# Design review: an antibody Fv against citrate lyase acyl carrier protein

Target, bacterial citrate lyase acyl carrier protein: MNPSKMAVSGSLESSDVMVRVRPAEVLTLEIKSPVLEQYGEAIRETVAEVLADRGVTAAEIELIDRGALDCTIRARLQTALERSID

Starting Fv: VH: QVQLVQSGAEVKKPGASVKVSCKASGYTFTLYFINWVRQAPRQGLEWMGMILPKNGDTRYAQKFKDRVTMTRDTSTSTVYMELSSLRSEDTAVYYCARQDIVNGPLLPLHYWGQGTLVTVSS VL: DIVMTQTPLSLSVTPGQPASISCRSSESLLNGLGRNFLYWYLHKPGQPPQLLIYLASNRLSGVPDRFSGSGSGTDFTLKISRVEAEDVGVYYCMQMLKLPLTFGGGTKVEIK

The predicted pose of the binder on its target:
């Protein structure tokens, strides 16, 4: 289910990720991460899995990663998507 | 390497249907939208719609909504675009293209199939 | 739908001379993060469209540096500093801010 309003989850603390989602007509993703070159594709695939599992076809998503584990990225994205639905 | 390979050229009569295939390789097929774009002779590029292979969700351009059906077969990593009630103005080259979820730079339609010529004539 | 208007419809350019193509959108292409969702493609006969510029101004890796994109909001420009023979084809702008995805009408570039 696509976002109907802006929502955020997480923080900018070490080992966390801040996730912001907004309504959009197309799916877009921006990742800011200190490990982008090494893990950017893995992060993108994790995001794609969460979006596909939840039936999200259109959203604007920003991730500001501060060294989060994969499971933290999943949890924050899921929470932000849940918060984005009226 | 990401690769999209389309089915061969087709000749159809008005009123018929055509089903074009697009076989994907080199990436996780189920996680990325496949878009369909066509170009009629001496015309520009026209977006027709897209499909997410994991669940089969589709978005169609309003112009084609009543005539286009996009499907997928995850066991063969193939998407299909079927256009019904064909008219002469549907003569075009049909392309599939992967919608990338970008990491940093956004590259939504970077990888394209080779194109499939569909000719509709009496 | 977002309407994309390109000018000129065609260019005939002496080799080595510059070319400039304009693209105007009926709505701003800025998203909530300040990015312009405007893309430039080159379409050569017998080949699929080739992405040159993404997000208005970013050159795709492998694209020669004689290509540059600029502009924001509703007005965008593709420049070729020195046109070469391999640059012949039809150039399209495309927006990806809203569905349906829409393309400009194209600008044919030829060598004199």
């Amino acid at each position: 289910m696509n976002p109907s309003k802006m929502a955020v989850s997480g923080s900018l603390e070490s080992s966390d990720v801040m996730v912001r989602v907004r309504p959009a007509e197309v799916l877009t993703l921006e990742i800011k991460s200190p490990v982008l070159e090494q893990y950017g594709e893995a992060i993108r695939e994790t995001v794609a899995e969460v979006l596909a599992d939840r039936g999200v076809t259109a959203a604007e998503i920003e991730l500001i990663d501060r060294g989060a584990l994969d499971c933290t990225i999943r949890a924050r994205l899921q929470t932000a998507l849940e918060r984005s639905i009226d | 390497q990401v690769q999209l390979v389309q089915s061969g050229a087709e000749v159809k009569k008005p009123g018929a249907s055509v089903k074009v295939s697009c076989k994907a390789s080199g990436y996780t097929f189920t996680l990325y939208f496949i878009n369909w774009v066509r170009q009629a002779p001496r015309q520009g590029l026209e977006w027709m719609g897209m499909i997410l292979p994991k669940n089969g969700d589709t978005r169609y351009a309003q112009k084609f909504k009543d005539r286009v059906t996009m499907t997928r077969d995850t066991s063969t990593s193939t998407v299909y675009m079927e256009l019904s009630s064909l008219r002469s103005e549907d003569t075009a080259v049909y392309y599939c293209a992967r919608q990338d979820i970008v990491n940093g730079p956004l590259l939504p339609l970077h990888y394209w199939g080779q194109g499939t010529l569909v000719t509709v004539s009496s | 739908d977002i309407v994309m208007t390109q000018t000129p419809l065609s260019l005939s350019v002496t080799p080595g001379q510059p070319a400039s193509i304009s693209c105007r959108s009926s709505e701003s292409l800025l998203n909530g993060l300040g990015r312009n969702f405007l893309y430039w493609y080159l379409h050569k006969p017998g080949q699929p469209p080739q992405l040159l510029i993404y997000l208005a101004s970013n050159r795709l890796s492998g694209v020669p540096d004689r290509f540059s994109g600029s502009g924001s909001g509703t007005d965008f420009t593709l420049k070729i500093s020195r046109v070469e023979a391999e640059d012949v084809g039809v150039y399209y702008c495309m927006q990806m801010l809203k569905l349906p995805l829409t393309f400009g009408g194209g600008t044919k570039v030829e060598i004199k």

The site spans a target strand around Leu27–Lys32, a helix face running from Arg44 to Asp53, loops around Val26 and Thr57, and a second strand bearing Glu60 and Glu62. At the start, VH covers the helix and part of the first strand, while VL meets Glu25, Val26, Thr28 and the strand glutamates.

All structures and outcomes here are computed predictions, untested by experiment. Binder residues are marked VH or VL and numbered sequentially along each chain; unmarked residues belong to the target. Each variant is made from, and compared with, the best design so far, called the template.

## 1. VH V102I

VH Val102 in CDR-H3 grazes Leu29 and Arg44. With isoleucine, the modelled interface is essentially unchanged, and the template stays. The new residue forms a main-chain hydrogen bond with Leu29, but its extra methyl group brings no evident benefit.

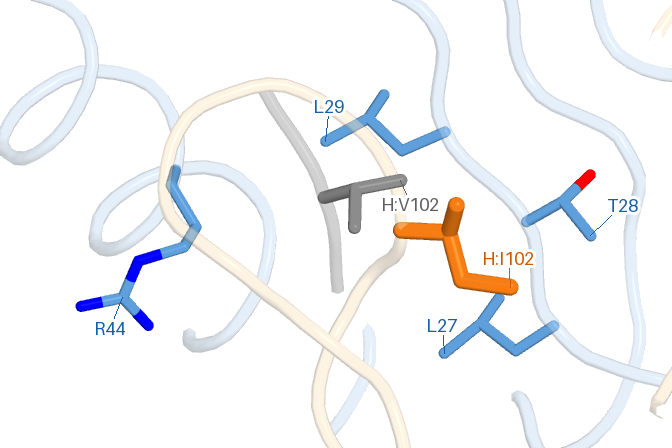
VH V102I, with the old side chain in gray, the new one in orange and target Leu27, Thr28, Leu29 and Arg44 in blue. Here and below, any dashes link polar atoms that lie close in one sampled model; the text goes by what most predictions agree on, which may be fewer bonds.

## 2. VL N31K

VL Asn31 in CDR-L1 lies against Glu60 and hydrogen-bonds to it. The modelled interface deteriorates with lysine, so asparagine is retained. The variant cannot be placed reliably, leaving the cause uncertain. A nearby glutamate is evidently not enough to make a positive charge useful.

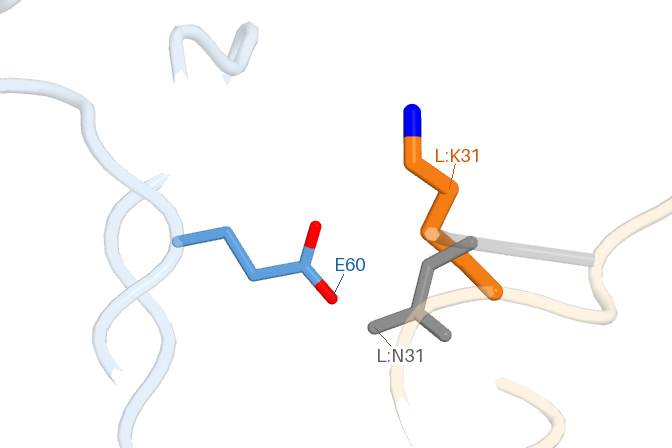
VL N31K beside target Glu60.

## 3. VH F33I

VH Phe33 in CDR-H1 makes only marginal contact with Thr57. Isoleucine improves the modelled interface and enters the template. It packs against Thr57, while VH Leu52 gains contact with Gly55 and Thr57, and VH Lys54 with Asp53. Replacing the bulky ring with a compact, branched side chain probably lets neighbouring CDR-H2 settle against the target.

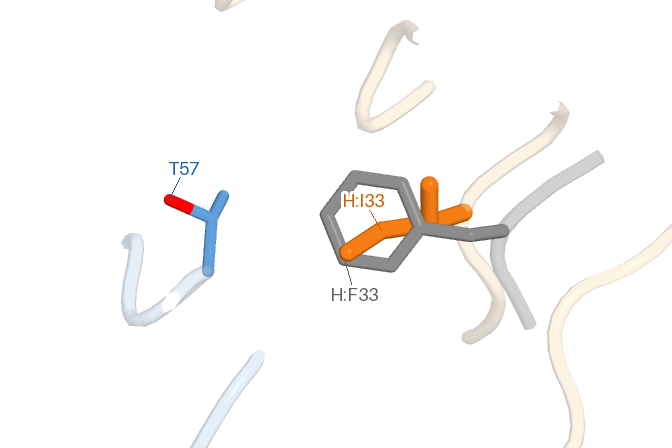
VH F33I beside target Thr57.

## 4. VH N103G

In the current template, VH Asn103 of CDR-H3 brushes Ile31, Leu36 and Arg44. Removing its side chain leaves the modelled interface about level, and the edit is set aside. Glycine makes a backbone-to-backbone hydrogen bond with Leu29, which may offset the light contacts it gives up.

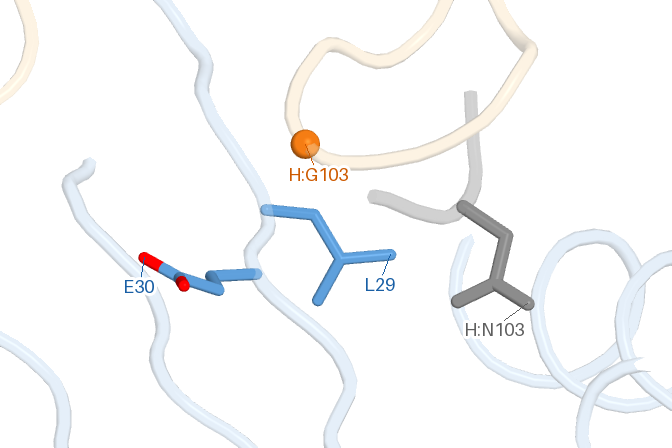
VH N103G near target Leu29 and Glu30, with the old binder overlaid on the new pose.

## 5. VL K98N

VL Lys98 in CDR-L3 rests against Glu25. The modelled interface holds steady with asparagine, and the template keeps lysine. The shorter, neutral residue still reaches Glu25, so this contact does not appear to require a positive charge.

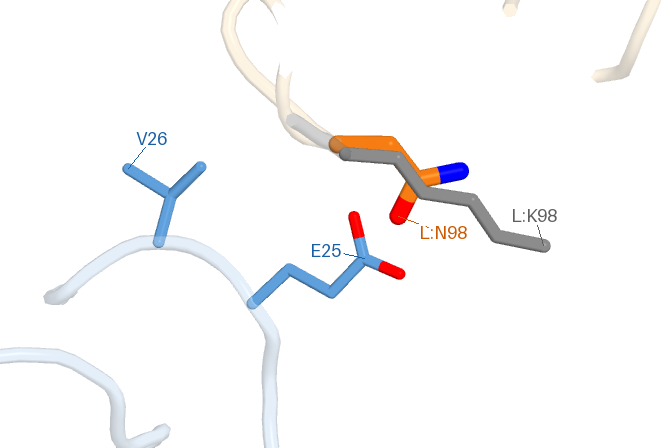
VL K98N with target Glu25 and Val26.

## 6. VH I33H

VH Ile33 packs against Thr57. When histidine takes its place, the modelled interface deteriorates, and isoleucine stays. Histidine finds no stable contact, and VH Leu52 loses its hold on Gly55 and Thr57. As with phenylalanine, a flat ring seems poorly shaped for seating the binder on this loop.

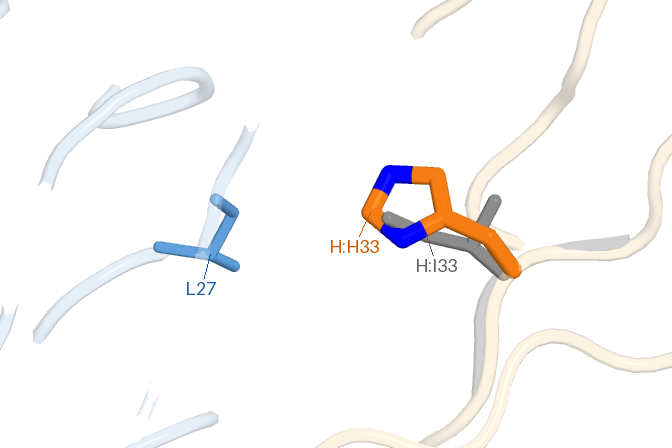
VH I33H and target Leu27, with the old binder overlaid on the new pose.

## 7. VL L97V

VL Leu97 in CDR-L3 lies just within reach of Glu25 and Val26. Valine makes no appreciable difference to the modelled interface and is not adopted. It skims the same residues, suggesting that this side chain contributes little directly.

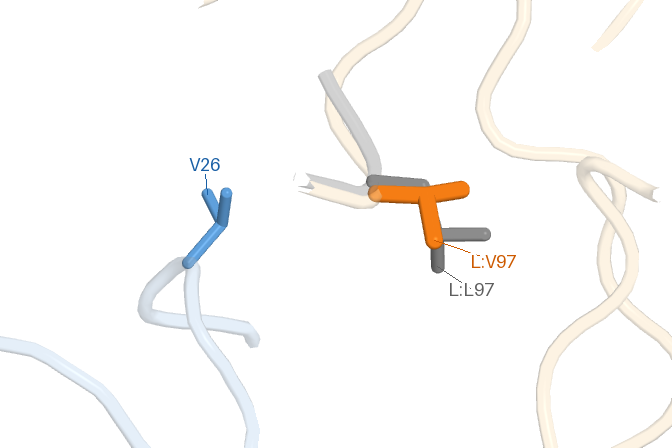
VL L97V near target Val26.

## 8. VH N103V

Valine replaces VH Asn103, which lightly touches Ile31, Leu36 and Arg44. The modelled interface comes out much the same, so asparagine remains. Valine does pack against Gly40 and Arg44, but together with the glycine variant, this points to a tolerant position where added contact counts for little.

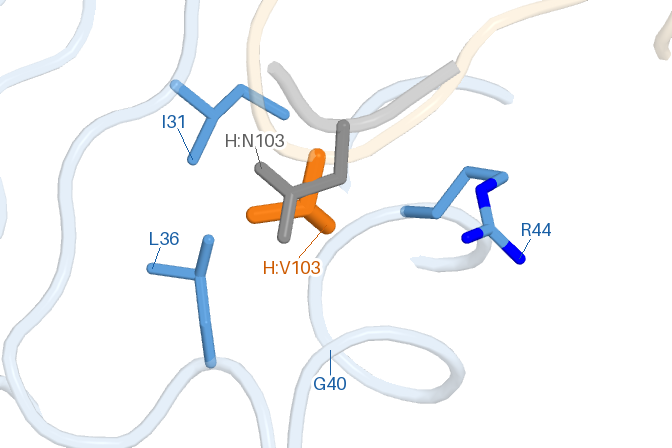
VH N103V among target Ile31, Leu36, Gly40 and Arg44.

## 9. VL L99Y

VL Leu99 in CDR-L3 sits against Val26 and hydrogen-bonds through its backbone to Glu25. With tyrosine the modelled interface deteriorates, and the edit is dropped. The ring contacts Glu25 and Val26, and VH Met50 gains contact with Thr57, but the hydrogen bond disappears. The larger side chain may push the backbone out of bonding position.

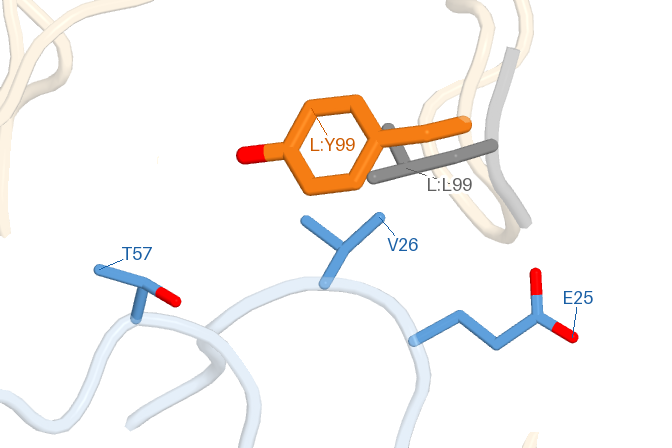
VL L99Y with target Glu25, Val26 and Thr57.

## 10. VH L31N

VH Leu31 in CDR-H1 lies on the helix at Glu45, Ala48 and Glu49. The modelled interface improves greatly with asparagine, and this variant becomes the template. VH Asn31 keeps the contacts with Ala48 and Glu49, while VH Tyr32 now packs against Glu45. A smaller, polar amide plausibly suits this glutamate-lined surface better than leucine and leaves room for the tyrosine, although the modest contact changes do not fully explain so large a gain.

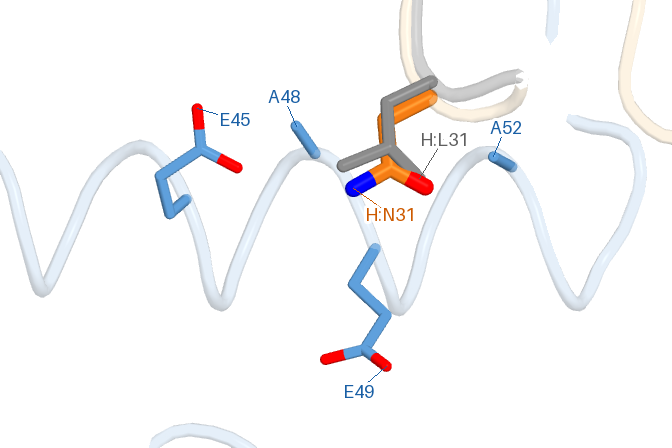
VH L31N against target Glu45, Ala48, Glu49 and Ala52.

## 11. VH R59G

VH Arg59 in CDR-H2 makes glancing contacts with Asn2, Glu25, Thr57 and Ala58. Cutting it back to glycine causes the modelled interface to deteriorate, so arginine is kept. Glycine has no lasting contact, though VH Ile101 gains a backbone hydrogen bond to Arg44 and VH Asn103 packs against Leu36. Arginine may supply useful charge near Glu25, or glycine may loosen CDR-H2.

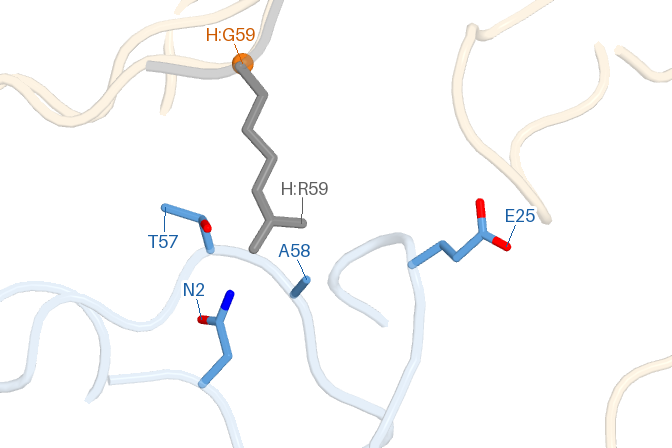
VH R59G with target Asn2, Glu25, Thr57 and Ala58.

## 12. VL L99R

Arginine replaces VL Leu99, which covers Val26 and bonds through its backbone to Glu25. The modelled interface deteriorates, and leucine remains. Arginine hydrogen-bonds to the main chain of Glu25 and Thr57, and VH Met50 again reaches Thr57, but the original bond and the Val26 packing are lost. As with tyrosine, new contacts apparently cannot make up for disturbing leucine's fit.

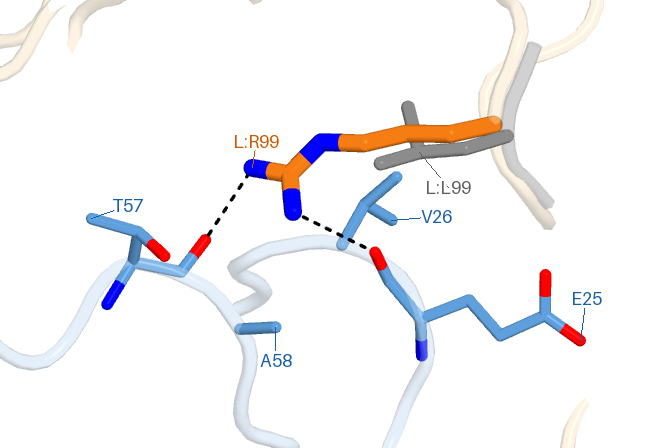
VL L99R with target Glu25, Val26, Thr57 and Ala58.

## 13. VH I33V

This edit shortens VH Ile33, which rests on Thr57, by one carbon. The result is a deterioration of the modelled interface, and the template is unchanged. Valine only just reaches Thr57. Isoleucine therefore seems to offer enough length to pack without the bulk of a ring.

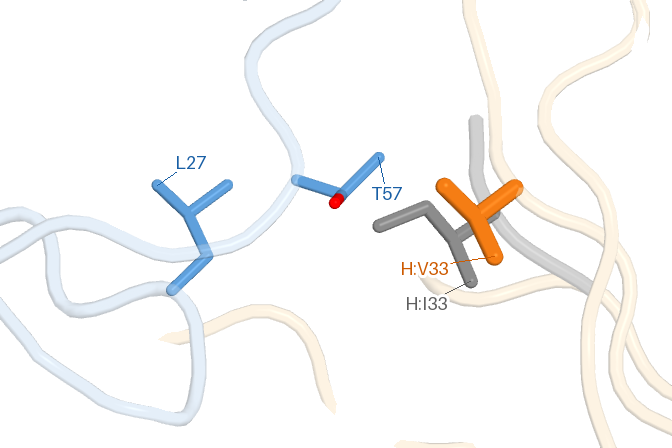
VH I33V near target Leu27 and Thr57.

## 14. VH L52I

VH Leu52 in CDR-H2 contacts Ala52, Gly55 and Thr57, where the helix runs into a loop. The modelled interface deteriorates sharply with isoleucine, so leucine stays. No dependable pose emerges to show why. Branching closer to the backbone could crowd a closely fitted spot, even though the two side chains are isomers.

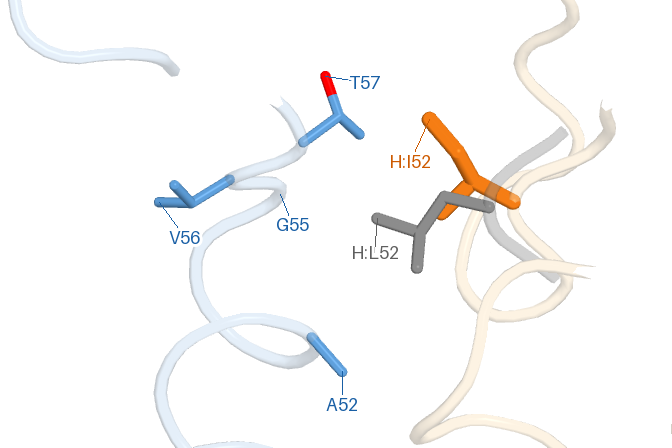
VH L52I with target Ala52, Gly55, Val56 and Thr57.

## 15. VL K98N

VL Lys98 still lies against Glu25, and the edit of variant 5 recurs on a template that now carries VH Asn31. This time the modelled interface deteriorates, and lysine is retained. Asparagine touches Glu25 as before, so the contacts do not explain the difference. An edit that is neutral in one template need not be neutral in another.

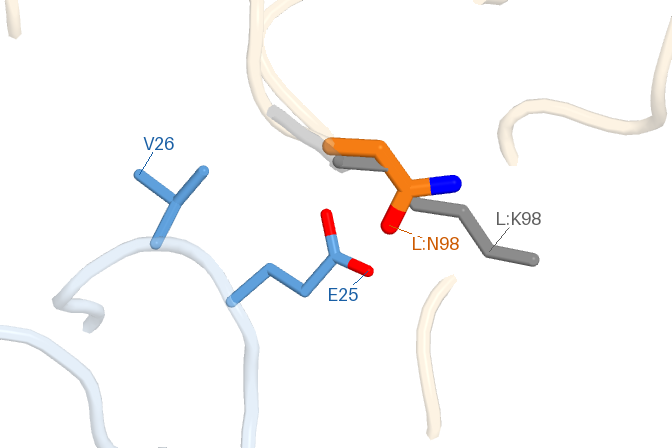
VL K98N beside target Glu25 and Val26.

## 16. VH P105I

VH Pro105 in CDR-H3 has no consistent contact with the target. With isoleucine the modelled interface improves, and the edit is carried forward. VH Ile105 packs against Glu30, VH Gly104 gains a main-chain hydrogen bond with Ile31, and VH Leu106 reaches Leu27. Removing the proline constraint probably lets the loop align with the target strand. The gain comes despite VL Arg35 now lying near the similarly charged Lys32.

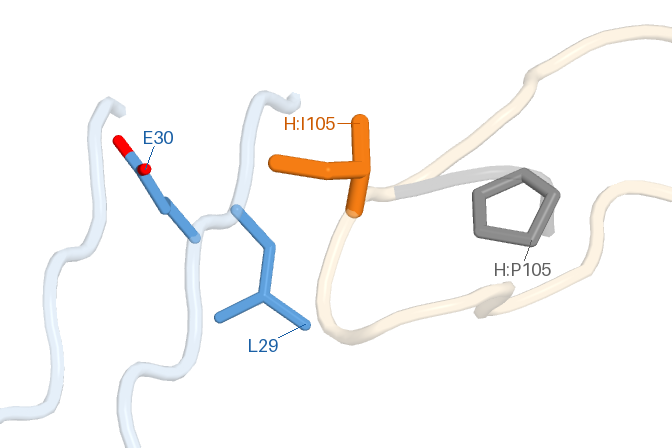
VH P105I near target Leu29 and Glu30, with the old binder overlaid on the new pose.

## 17. VH T28N

VH Thr28 in CDR-H1 has only faint contact with Glu45. Asparagine leaves the modelled interface about where it was, and threonine stays. The amide hydrogen-bonds to Glu45, but at the rim of the site such a bond may be worth little more than the bonds to water it replaces.

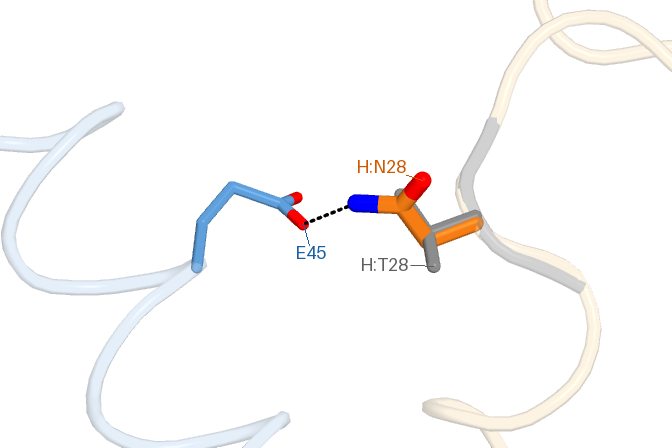
VH T28N beside target Glu45.

## The final design and what the target wants

The best design is variant 16, which carries VH L31N, F33I and P105I. Its interface is confidently predicted and greatly improved over the starting model.

Final Fv: VH: QVQLVQSGAEVKKPGASVKVSCKASGYTFTNYIINWVRQAPRQGLEWMGMILPKNGDTRYAQKFKDRVTMTRDTSTSTVYMELSSLRSEDTAVYYCARQDIVNGILLPLHYWGQGTLVTVSS VL: DIVMTQTPLSLSVTPGQPASISCRSSESLLNGLGRNFLYWYLHKPGQPPQLLIYLASNRLSGVPDRFSGSGSGTDFTLKISRVEAEDVGVYYCMQMLKLPLTFGGGTKVEIK

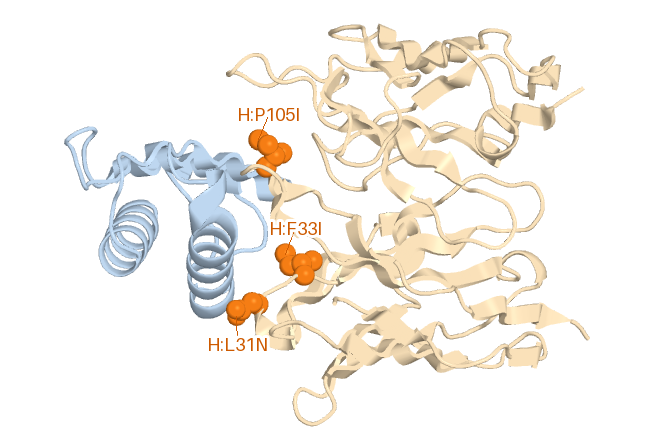
The final complex, with the target in pale blue, the binder in pale orange and side chains that differ from the start as orange spheres.

On the helix, the predictions favor small, polar VH Asn31 over leucine against Ala48 and Glu49, with VH Tyr32 hydrogen-bonded to Glu45 and VH Lys54 salt-bridged to Asp53. Around Gly55 and Thr57 they favor precisely shaped aliphatic side chains, VH Ile33 and VH Leu52, joined by VH Met50.

Along the strand, the favored CDR-H3 has isoleucine in place of proline at VH 105 and pairs backbone to backbone, VH Gly104 with Ile31 and VH Leu106 with Leu29. VH Ile101 bridges Leu29 and Arg44, VL Phe37 covers Thr28, and VL Arg35 forms a salt bridge with Glu30. Val26 takes a hydrophobic cluster of VL Met96, Leu99 and Leu101, with the backbone of VL Leu99 bonded to Glu25.

The predictions argue against rings or valine at VH 33, isoleucine at VH 52, glycine at VH 59, lysine at VL 31 and larger residues at VL 99, and they make lysine the safer choice at VL 98. VH 28, 102 and 103 and VL 97 tolerate the edits tried without benefit. Although the site is acidic, the models favor close shape matching and backbone pairing over the added positive charges tried here.